Researcher: What is the starting design, and how does it sit on its target, an HTH cro/C1-type domain-containing protein from Echinicola?

Target: MEKEEFDIIKIKLSLIVYNCLYSNKLLFRTDRDLAVHNESSLASELGVRKATVTDLLYCKSLPSTKTIFLILNAFKISFSDFAKMFDKINDKEAIDHIKNISHKMDVLKNL

Starting antibody Fv: VH: QVQLVQSGAEVKKPGSSVKVSCKASGYSILMYPMHWVRQAPGQGLEWMGWIYLLKRKTQYNEKFKGRVTITADKSTSTAYMELSSLRSEDTAVYYCAREEFALAYWGQGTTVTVSS VL: DIQMTQSPSSLSASVGDRVTITCKASQNINNALAWYQQKPGKAPKSLISSANYLQSGVPSRFSGSGSGTDFTLTISSLQPEDFATYFCQQNLELPLTFGQGTKVEIK

This is the structural model for those sequences.
Amino acid sequence: MEKEEFDIIKIKLSLIVYNCLYSNKLLFRTDRDLAVHNESSLASELGVRKATVTDLLYCKSLPSTKTIFLILNAFKISFSDFAKMFDKINDKEAIDHIKNISHKMDVLKNL
Amino acid sequence: QVQLVQSGAEVKKPGSSVKVSCKASGYSILMYPMHWVRQAPGQGLEWMGWIYLLKRKTQYNEKFKGRVTITADKSTSTAYMELSSLRSEDTAVYYCAREEFALAYWGQGTTVTVSS
Amino acid sequence: DIQMTQSPSSLSASVGDRVTITCKASQNINNALAWYQQKPGKAPKSLISSANYLQSGVPSRFSGSGSGTDFTLTISSLQPEDFATYFCQQNLELPLTFGQGTKVEIK
Repeated sequence: MEKEEFDIIKIKLSLIVYNCLYSNKLLFRTDRDLAVHNESSLASELGVRKATVTDLLYCKSLPSTKTIFLILNAFKISFSDFAKMFDKINDKEAIDHIKNISHKMDVLKNL
Repeated sequence: QVQLVQSGAEVKKPGSSVKVSCKASGYSILMYPMHWVRQAPGQGLEWMGWIYLLKRKTQYNEKFKGRVTITADKSTSTAYMELSSLRSEDTAVYYCAREEFALAYWGQGTTVTVSS
Repeated sequence: DIQMTQSPSSLSASVGDRVTITCKASQNINNALAWYQQKPGKAPKSLISSANYLQSGVPSRFSGSGSGTDFTLTISSLQPEDFATYFCQQNLELPLTFGQGTKVEIK
């Protein structure tokens, strides 16, 4: 198994999770009952520590199949929709995500 | 290459409706909110609303509530904005835009002219 | 709604000048402020997000500053291609709102 292929998978998953958190944070401005809208509330929904979500977002680990399904359930995303998003992420988007990850994490805290 | 390609210019009579399309390529329209922004001639930018297709959520500027409908079709990768009960002050260029930090990707714009 | 007020509404400057445009929000928007450049007949182009985060491909002569209610876009050395209208925009709350624009003209 090639190390670069697993790195790309981590990056694509991180990008999808980030975008879901970002979009949910925008929704949270007007829907204060939205359960999952930041790292902490995602961690609570998954039943994990906040650091586990942070590590996922920083591409530090490849999550298990179980964790991926828990994430999809937390965001109420069908597997079909996840696959469409995942397959459409190109290398440039993946590189840009990693390049910007620190800023993206700051945006999640402040927005 | 992310591209947003909009439908062509339209001339409409007052009281009619217009539906502008925005075809997205180079990414999944599920991943990013799509916004609609208009600009009347010589004027600033006015946010009309947004759709987050993954969650099937739409939100509209209250100024347009009741007249604007934003939809999208994931199978064709196309977003739509329909504005009804057109008035002469609705004459503007209508843009779709994808959000990432800011509105980073814009369609080319669709000129809608409302005149009798 | 959060009102965004830009000043000046227009300015004339020479190539090489330092240009400063201000944007004031009617309430605290933290750093949720973006800047756009628009040339005639074109869609806006994103320059800056989060008050000071320069977008990819934007020349380093562009910079943003401020937080809370008062924000500034600075062009350190104006170039002929910077001849455009500039807008600020808040994205803390819906509806998203824009400043009325600042037209930068060459003398």

Modeller: All structures and binding changes here come from computation, not measurement. Numbering is sequential along each chain, and residues without a VH or VL label are the target's.

VH Leu30, Met31 and Leu54 cover a hydrophobic patch around Met85. VH Tyr32, Trp50, Tyr52 and Glu99 meet the helical stretch from Asn19 to Leu27, while VH Lys74 and Arg98 form salt bridges with Asp81 and Glu93. The light chain reaches Arg29, Asn100 and His103.

Researcher: In the model, does VH S28D/L54V tighten or loosen the complex?

Modeller: It loosens it. VH Asp28 gains a salt bridge to Lys88 but gives up serine's packing, and the shorter VH Val54 no longer reaches Ile77 or Met85. The charge pair apparently cannot repay the lost packing.

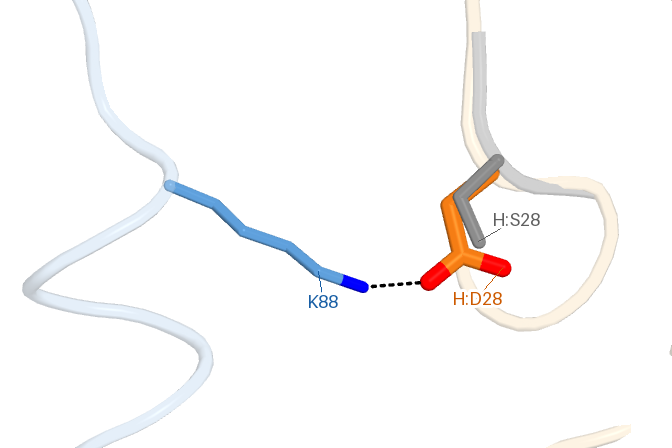
VH S28D beside Lys88, with the old side chain gray, the new one orange and the target blue. Dashes in these pictures mark polar contacts in a single prediction; a bond that most other predictions lack is treated as absent in the text.

Researcher: After VH Y52R with VL S50D, how well does it bind?

Modeller: Probably less well than the starting design. In CDR-H2, VH Arg52 rests on Leu27, whereas tyrosine lies against Ser23. VL Asp50 keeps the hydrogen bond to His103 and adds packing there. Losing the aromatic ring may be the cost, though neither substitution is isolated.

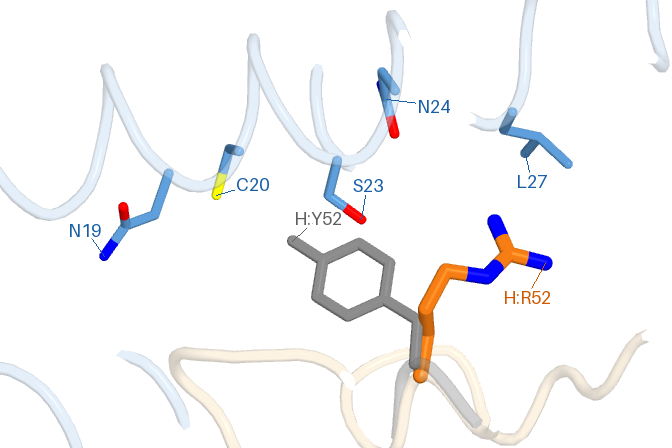
VH Y52R near Ser23, Asn24 and Leu27.

Researcher: Does VL A32Q/L92R raise, lower or preserve binding?

Modeller: It raises predicted binding, and this variant becomes the current lead. VL Gln32 grazes Asn110 and Leu111, where alanine has no stable contact. VL Arg92 trades a backbone hydrogen bond to Arg29 for glancing contacts with Arg29 and Asn110. These faint contacts do not explain the gain.

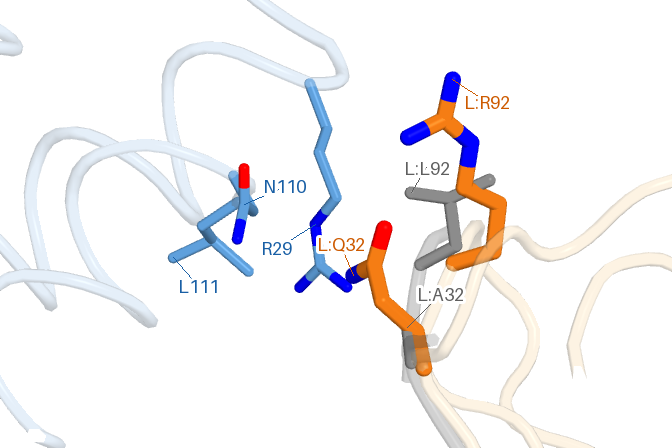
VL A32Q/L92R with Arg29, Asn110 and Leu111.

Researcher: I'm considering ordering VH F101M with VL Y53N. Is it better or worse than the current lead?

Modeller: Neither; predicted binding is about the same, so the lead stays. VH Met101 keeps phenylalanine's packing against Lys104 and Val107, but not His103. VL Asn53 hydrogen-bonds to His103 instead of Asn100. Neither ring seems essential.

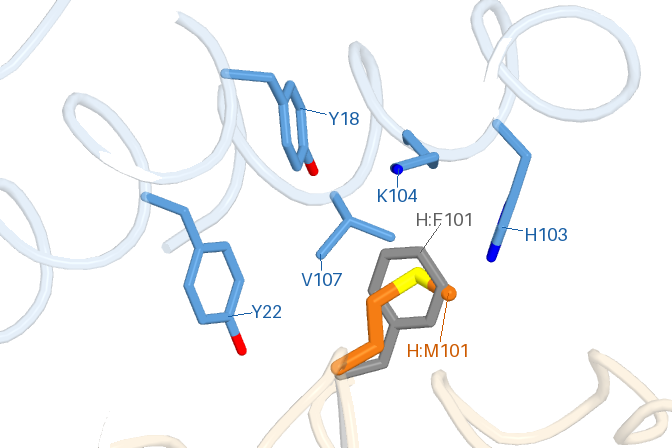
VH F101M facing His103, Lys104 and Val107.

Researcher: Does VH Y27D/R98F tighten or loosen the modelled complex?

Modeller: It loosens it. VH Tyr27 and Arg98 both lightly touch Glu93, and neither replacement does. Nearby, VH Ser28 loses Met85 and Lys88, and VH Met31 loses Ile16. A more negative surface may suit the region around Glu93 poorly and unsettle CDR-H1.

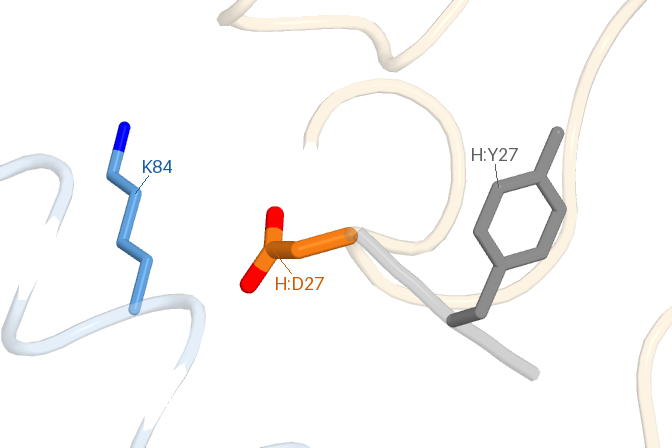
VH Y27D near Lys84.

Researcher: How well does it bind after VH K55W/K57M?

Modeller: Probably less well. VH Trp55 exchanges lysine's hydrogen bond to the Phe75 backbone for one to Asn24, and spreads onto Leu34 and Lys76. VH Met57 stays against Leu27. However, VH Met31 loses Leu15 and Ile89, so the added bulk may compromise the fit elsewhere.

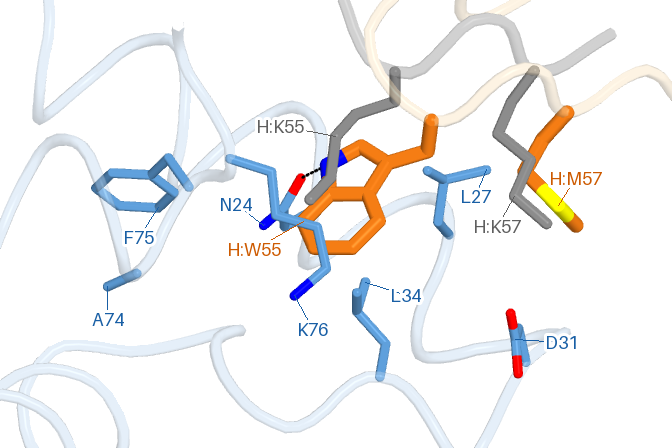
VH K55W/K57M among Asn24, Leu27, Leu34, Phe75 and Lys76.

Researcher: Does VH K55N/F101G raise, lower or preserve binding?

Modeller: It is predicted to raise it, and both substitutions join the lead. VH Asn55 also switches its hydrogen bond from Phe75 to Asn24, keeping Leu27 with much less bulk than tryptophan. VH Gly101 gives up His103, Lys104 and Val107 and just brushes Tyr22, while VH Arg98 regains its salt bridge to Glu93. Smaller residues may let the loops settle better, but the credit cannot be divided.

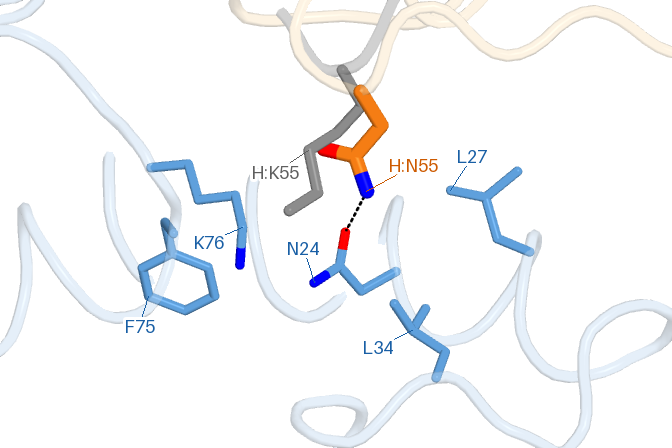
VH K55N with Asn24, Leu27 and Phe75.

Researcher: If I order VH P33I/E99D, should I expect better or worse binding?

Modeller: Better, by prediction, and both are carried forward. VH Ile33 keeps proline's contact with Ser23 and extends to Leu26. VH Asp99, though shorter than glutamate, still hydrogen-bonds to Tyr22 and packs against it. The added hydrophobic contact plausibly helps, even though VH Trp50 loses Leu27.

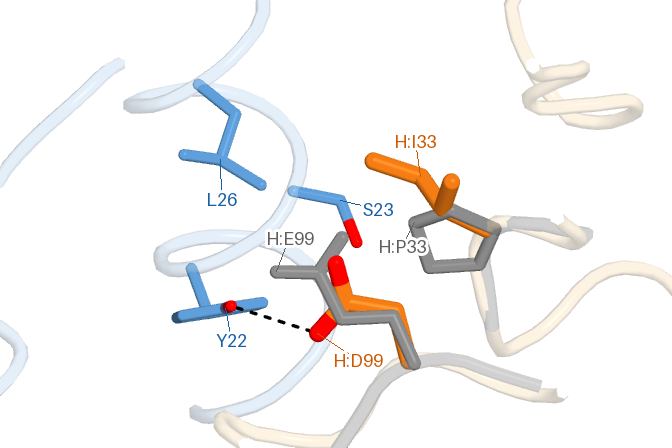
VH P33I/E99D against Tyr22, Ser23 and Leu26.

Researcher: Is the computed complex tighter or looser with VH Y27Q/L54F?

Modeller: Looser. VH Gln27 skims Lys88 and Glu93 as tyrosine does. VH Phe54 keeps leucine's Ile77 and Met85 contacts and adds Lys76 and Asp81, but neighbouring VH Asn55 loses Asn24 and Leu27. Taken with the valine variant, this suggests leucine's size suits the site, though both variants include another substitution.

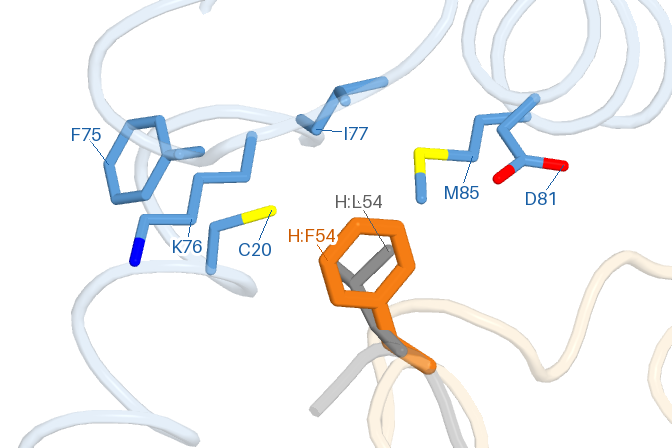
VH L54F among Lys76, Ile77, Asp81 and Met85.

Researcher: After VH I33Y with VL S56H, how well does it bind?

Modeller: Probably far less well. VH Tyr33 keeps Ser23 and Leu26 and reaches Leu27, hydrogen-bonding to its backbone, while VH Asn55 loses its contacts. VL His56 remains peripheral, grazing Lys92 as well as Asp96. The large ring may prop the binder awkwardly against the helix.

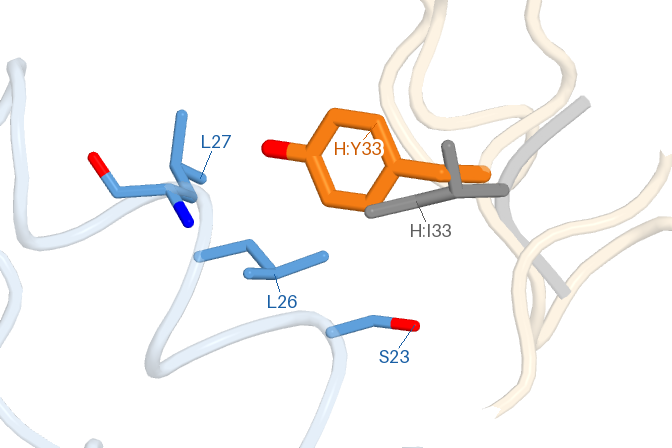
VH I33Y beside Ser23, Leu26 and Leu27.

Researcher: Does VH Y27H/S28Y raise, lower or preserve binding?

Modeller: It lowers predicted binding. VH Tyr28 goes beyond serine's Met85 contact to pack against Asp81, Lys84 and Lys88, with a hydrogen bond to Asp81. Yet VH His27 no longer brushes Glu93, VH Arg98 loses its salt bridge, and VH Asn55 disengages. Those losses seem to outweigh the local gain.

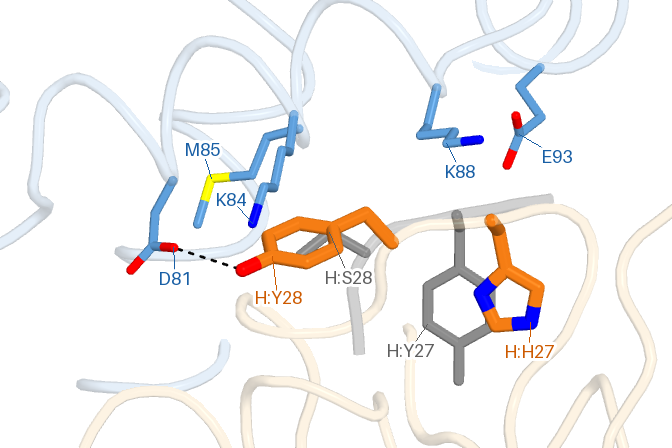
VH Y27H/S28Y with Asp81, Lys84, Met85, Lys88 and Glu93.

Researcher: Would VH Y52E/R98S be a better or worse binder to order than the current lead?

Modeller: Far worse, in the prediction. VH Glu52 scarcely reaches Ser23 and Leu27, where tyrosine packs, and VH Ser98 loses the salt bridge to Glu93. The binder shifts, and VH Tyr32 leaves Asn19. A carboxylate is probably a poor partner for leucine, and the missing charge pair may compound that.

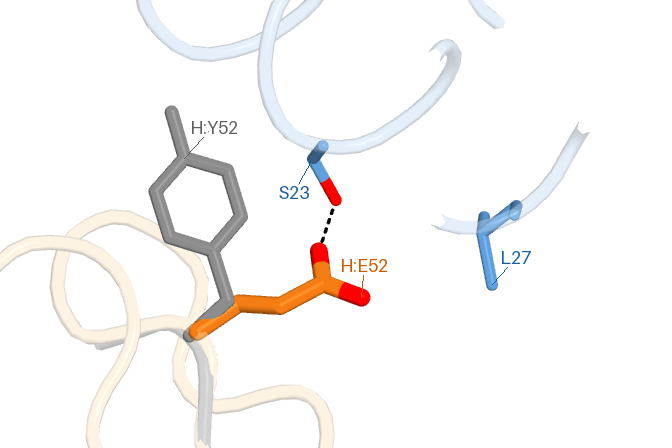
VH Y52E near Ser23 and Leu27.

Researcher: In the model, does VH Y32A/G101L tighten or loosen the complex?

Modeller: It loosens it greatly. VH Ala32 loses tyrosine's hydrogen bond and packing with Asn19. VH Leu101 keeps the backbone hydrogen bond that glycine now makes to Tyr22 and adds Lys104 and Val107, but VH Asn55 and Arg98 lose their partners. The missing tyrosine, renewed bulk in CDR-H3, or both could be responsible.

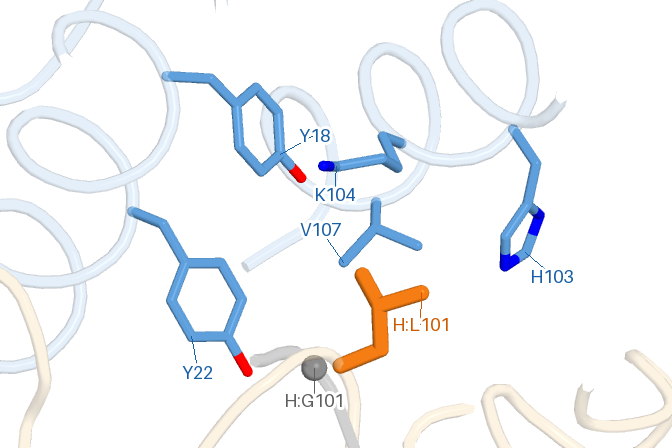
VH G101L with Tyr22, Lys104 and Val107.

Researcher: How well does it bind after VL Y53F/R92G?

Modeller: Probably about as well as before, so the lead is unchanged. VL Phe53 loses the hydroxyl's hydrogen bond to Asn100 but still lies against Asn100 and His103. VL Gly92 grazes Arg29, as arginine does. Both the hydroxyl and the arginine side chain look dispensable.

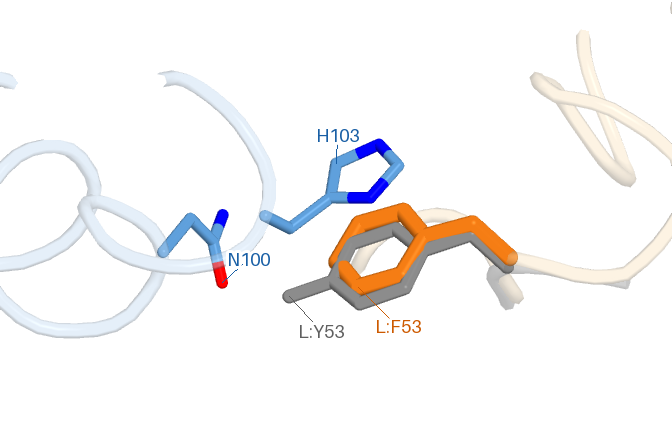
VL Y53F against Asn100 and His103.

Researcher: Does VH L30Q/M31K raise, lower or preserve binding?

Modeller: It sharply lowers predicted binding. VH Gln30 loses Met85 and only skims Asp81. VH Lys31 keeps Met85 and gains a backbone hydrogen bond to Ser23, but loses Ile16 and Ile89. VH Asn55 also lets go. Polar and charged groups likely pay to shed water against this greasy patch and get little back.

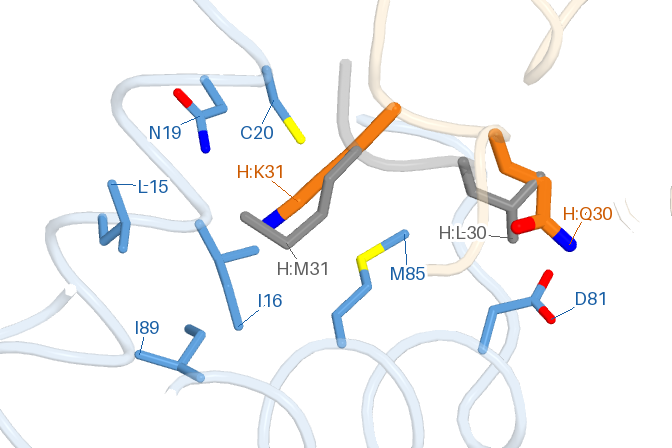
VH L30Q/M31K by Ile16, Asp81, Met85 and Ile89.

Researcher: Which design comes out best overall?

Modeller: The one carrying VH P33I/K55N/E99D/F101G and VL A32Q/L92R. It is predicted to bind far better than the start, with a confidently modelled interface.

Its sequence: VH: QVQLVQSGAEVKKPGSSVKVSCKASGYSILMYIMHWVRQAPGQGLEWMGWIYLLNRKTQYNEKFKGRVTITADKSTSTAYMELSSLRSEDTAVYYCARDEGALAYWGQGTTVTVSS VL: DIQMTQSPSSLSASVGDRVTITCKASQNINNQLAWYQQKPGKAPKSLISSANYLQSGVPSRFSGSGSGTDFTLTISSLQPEDFATYFCQQNRELPLTFGQGTKVEIK

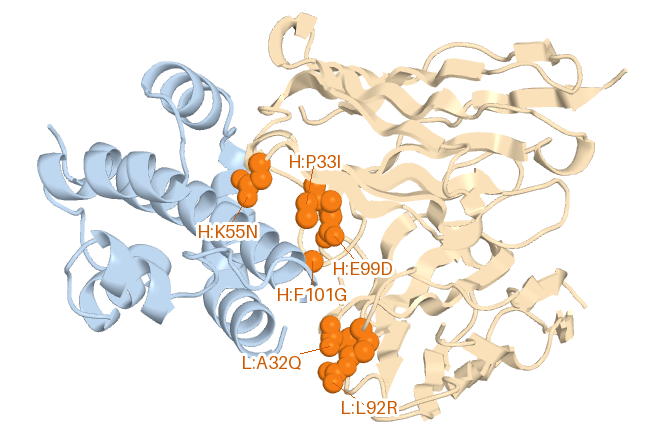
The final complex, with the target pale blue, the binder pale orange and substituted side chains as orange spheres.

Researcher: What does this target want from a binder?

Modeller: Substitutions come in pairs here, so single-position preferences are inferences. The predictions favor hydrophobic side chains at VH 30, 31 and 54 around Met85, tyrosines at VH 32 and 52 along the Asn19 to Leu27 stretch, and a medium aliphatic residue at VH 33. They also favor VH Asn55 for Asn24, VH Arg98 for Glu93, and VH Asp99 with Gly101 beside Tyr22. VL 53 and 92 appear tolerant.

They disfavor polar replacements on the hydrophobic patch, removing those VH tyrosines or VH Arg98, and large aromatics at VH 28, 33, 54 or 55, where new local contacts come with losses elsewhere.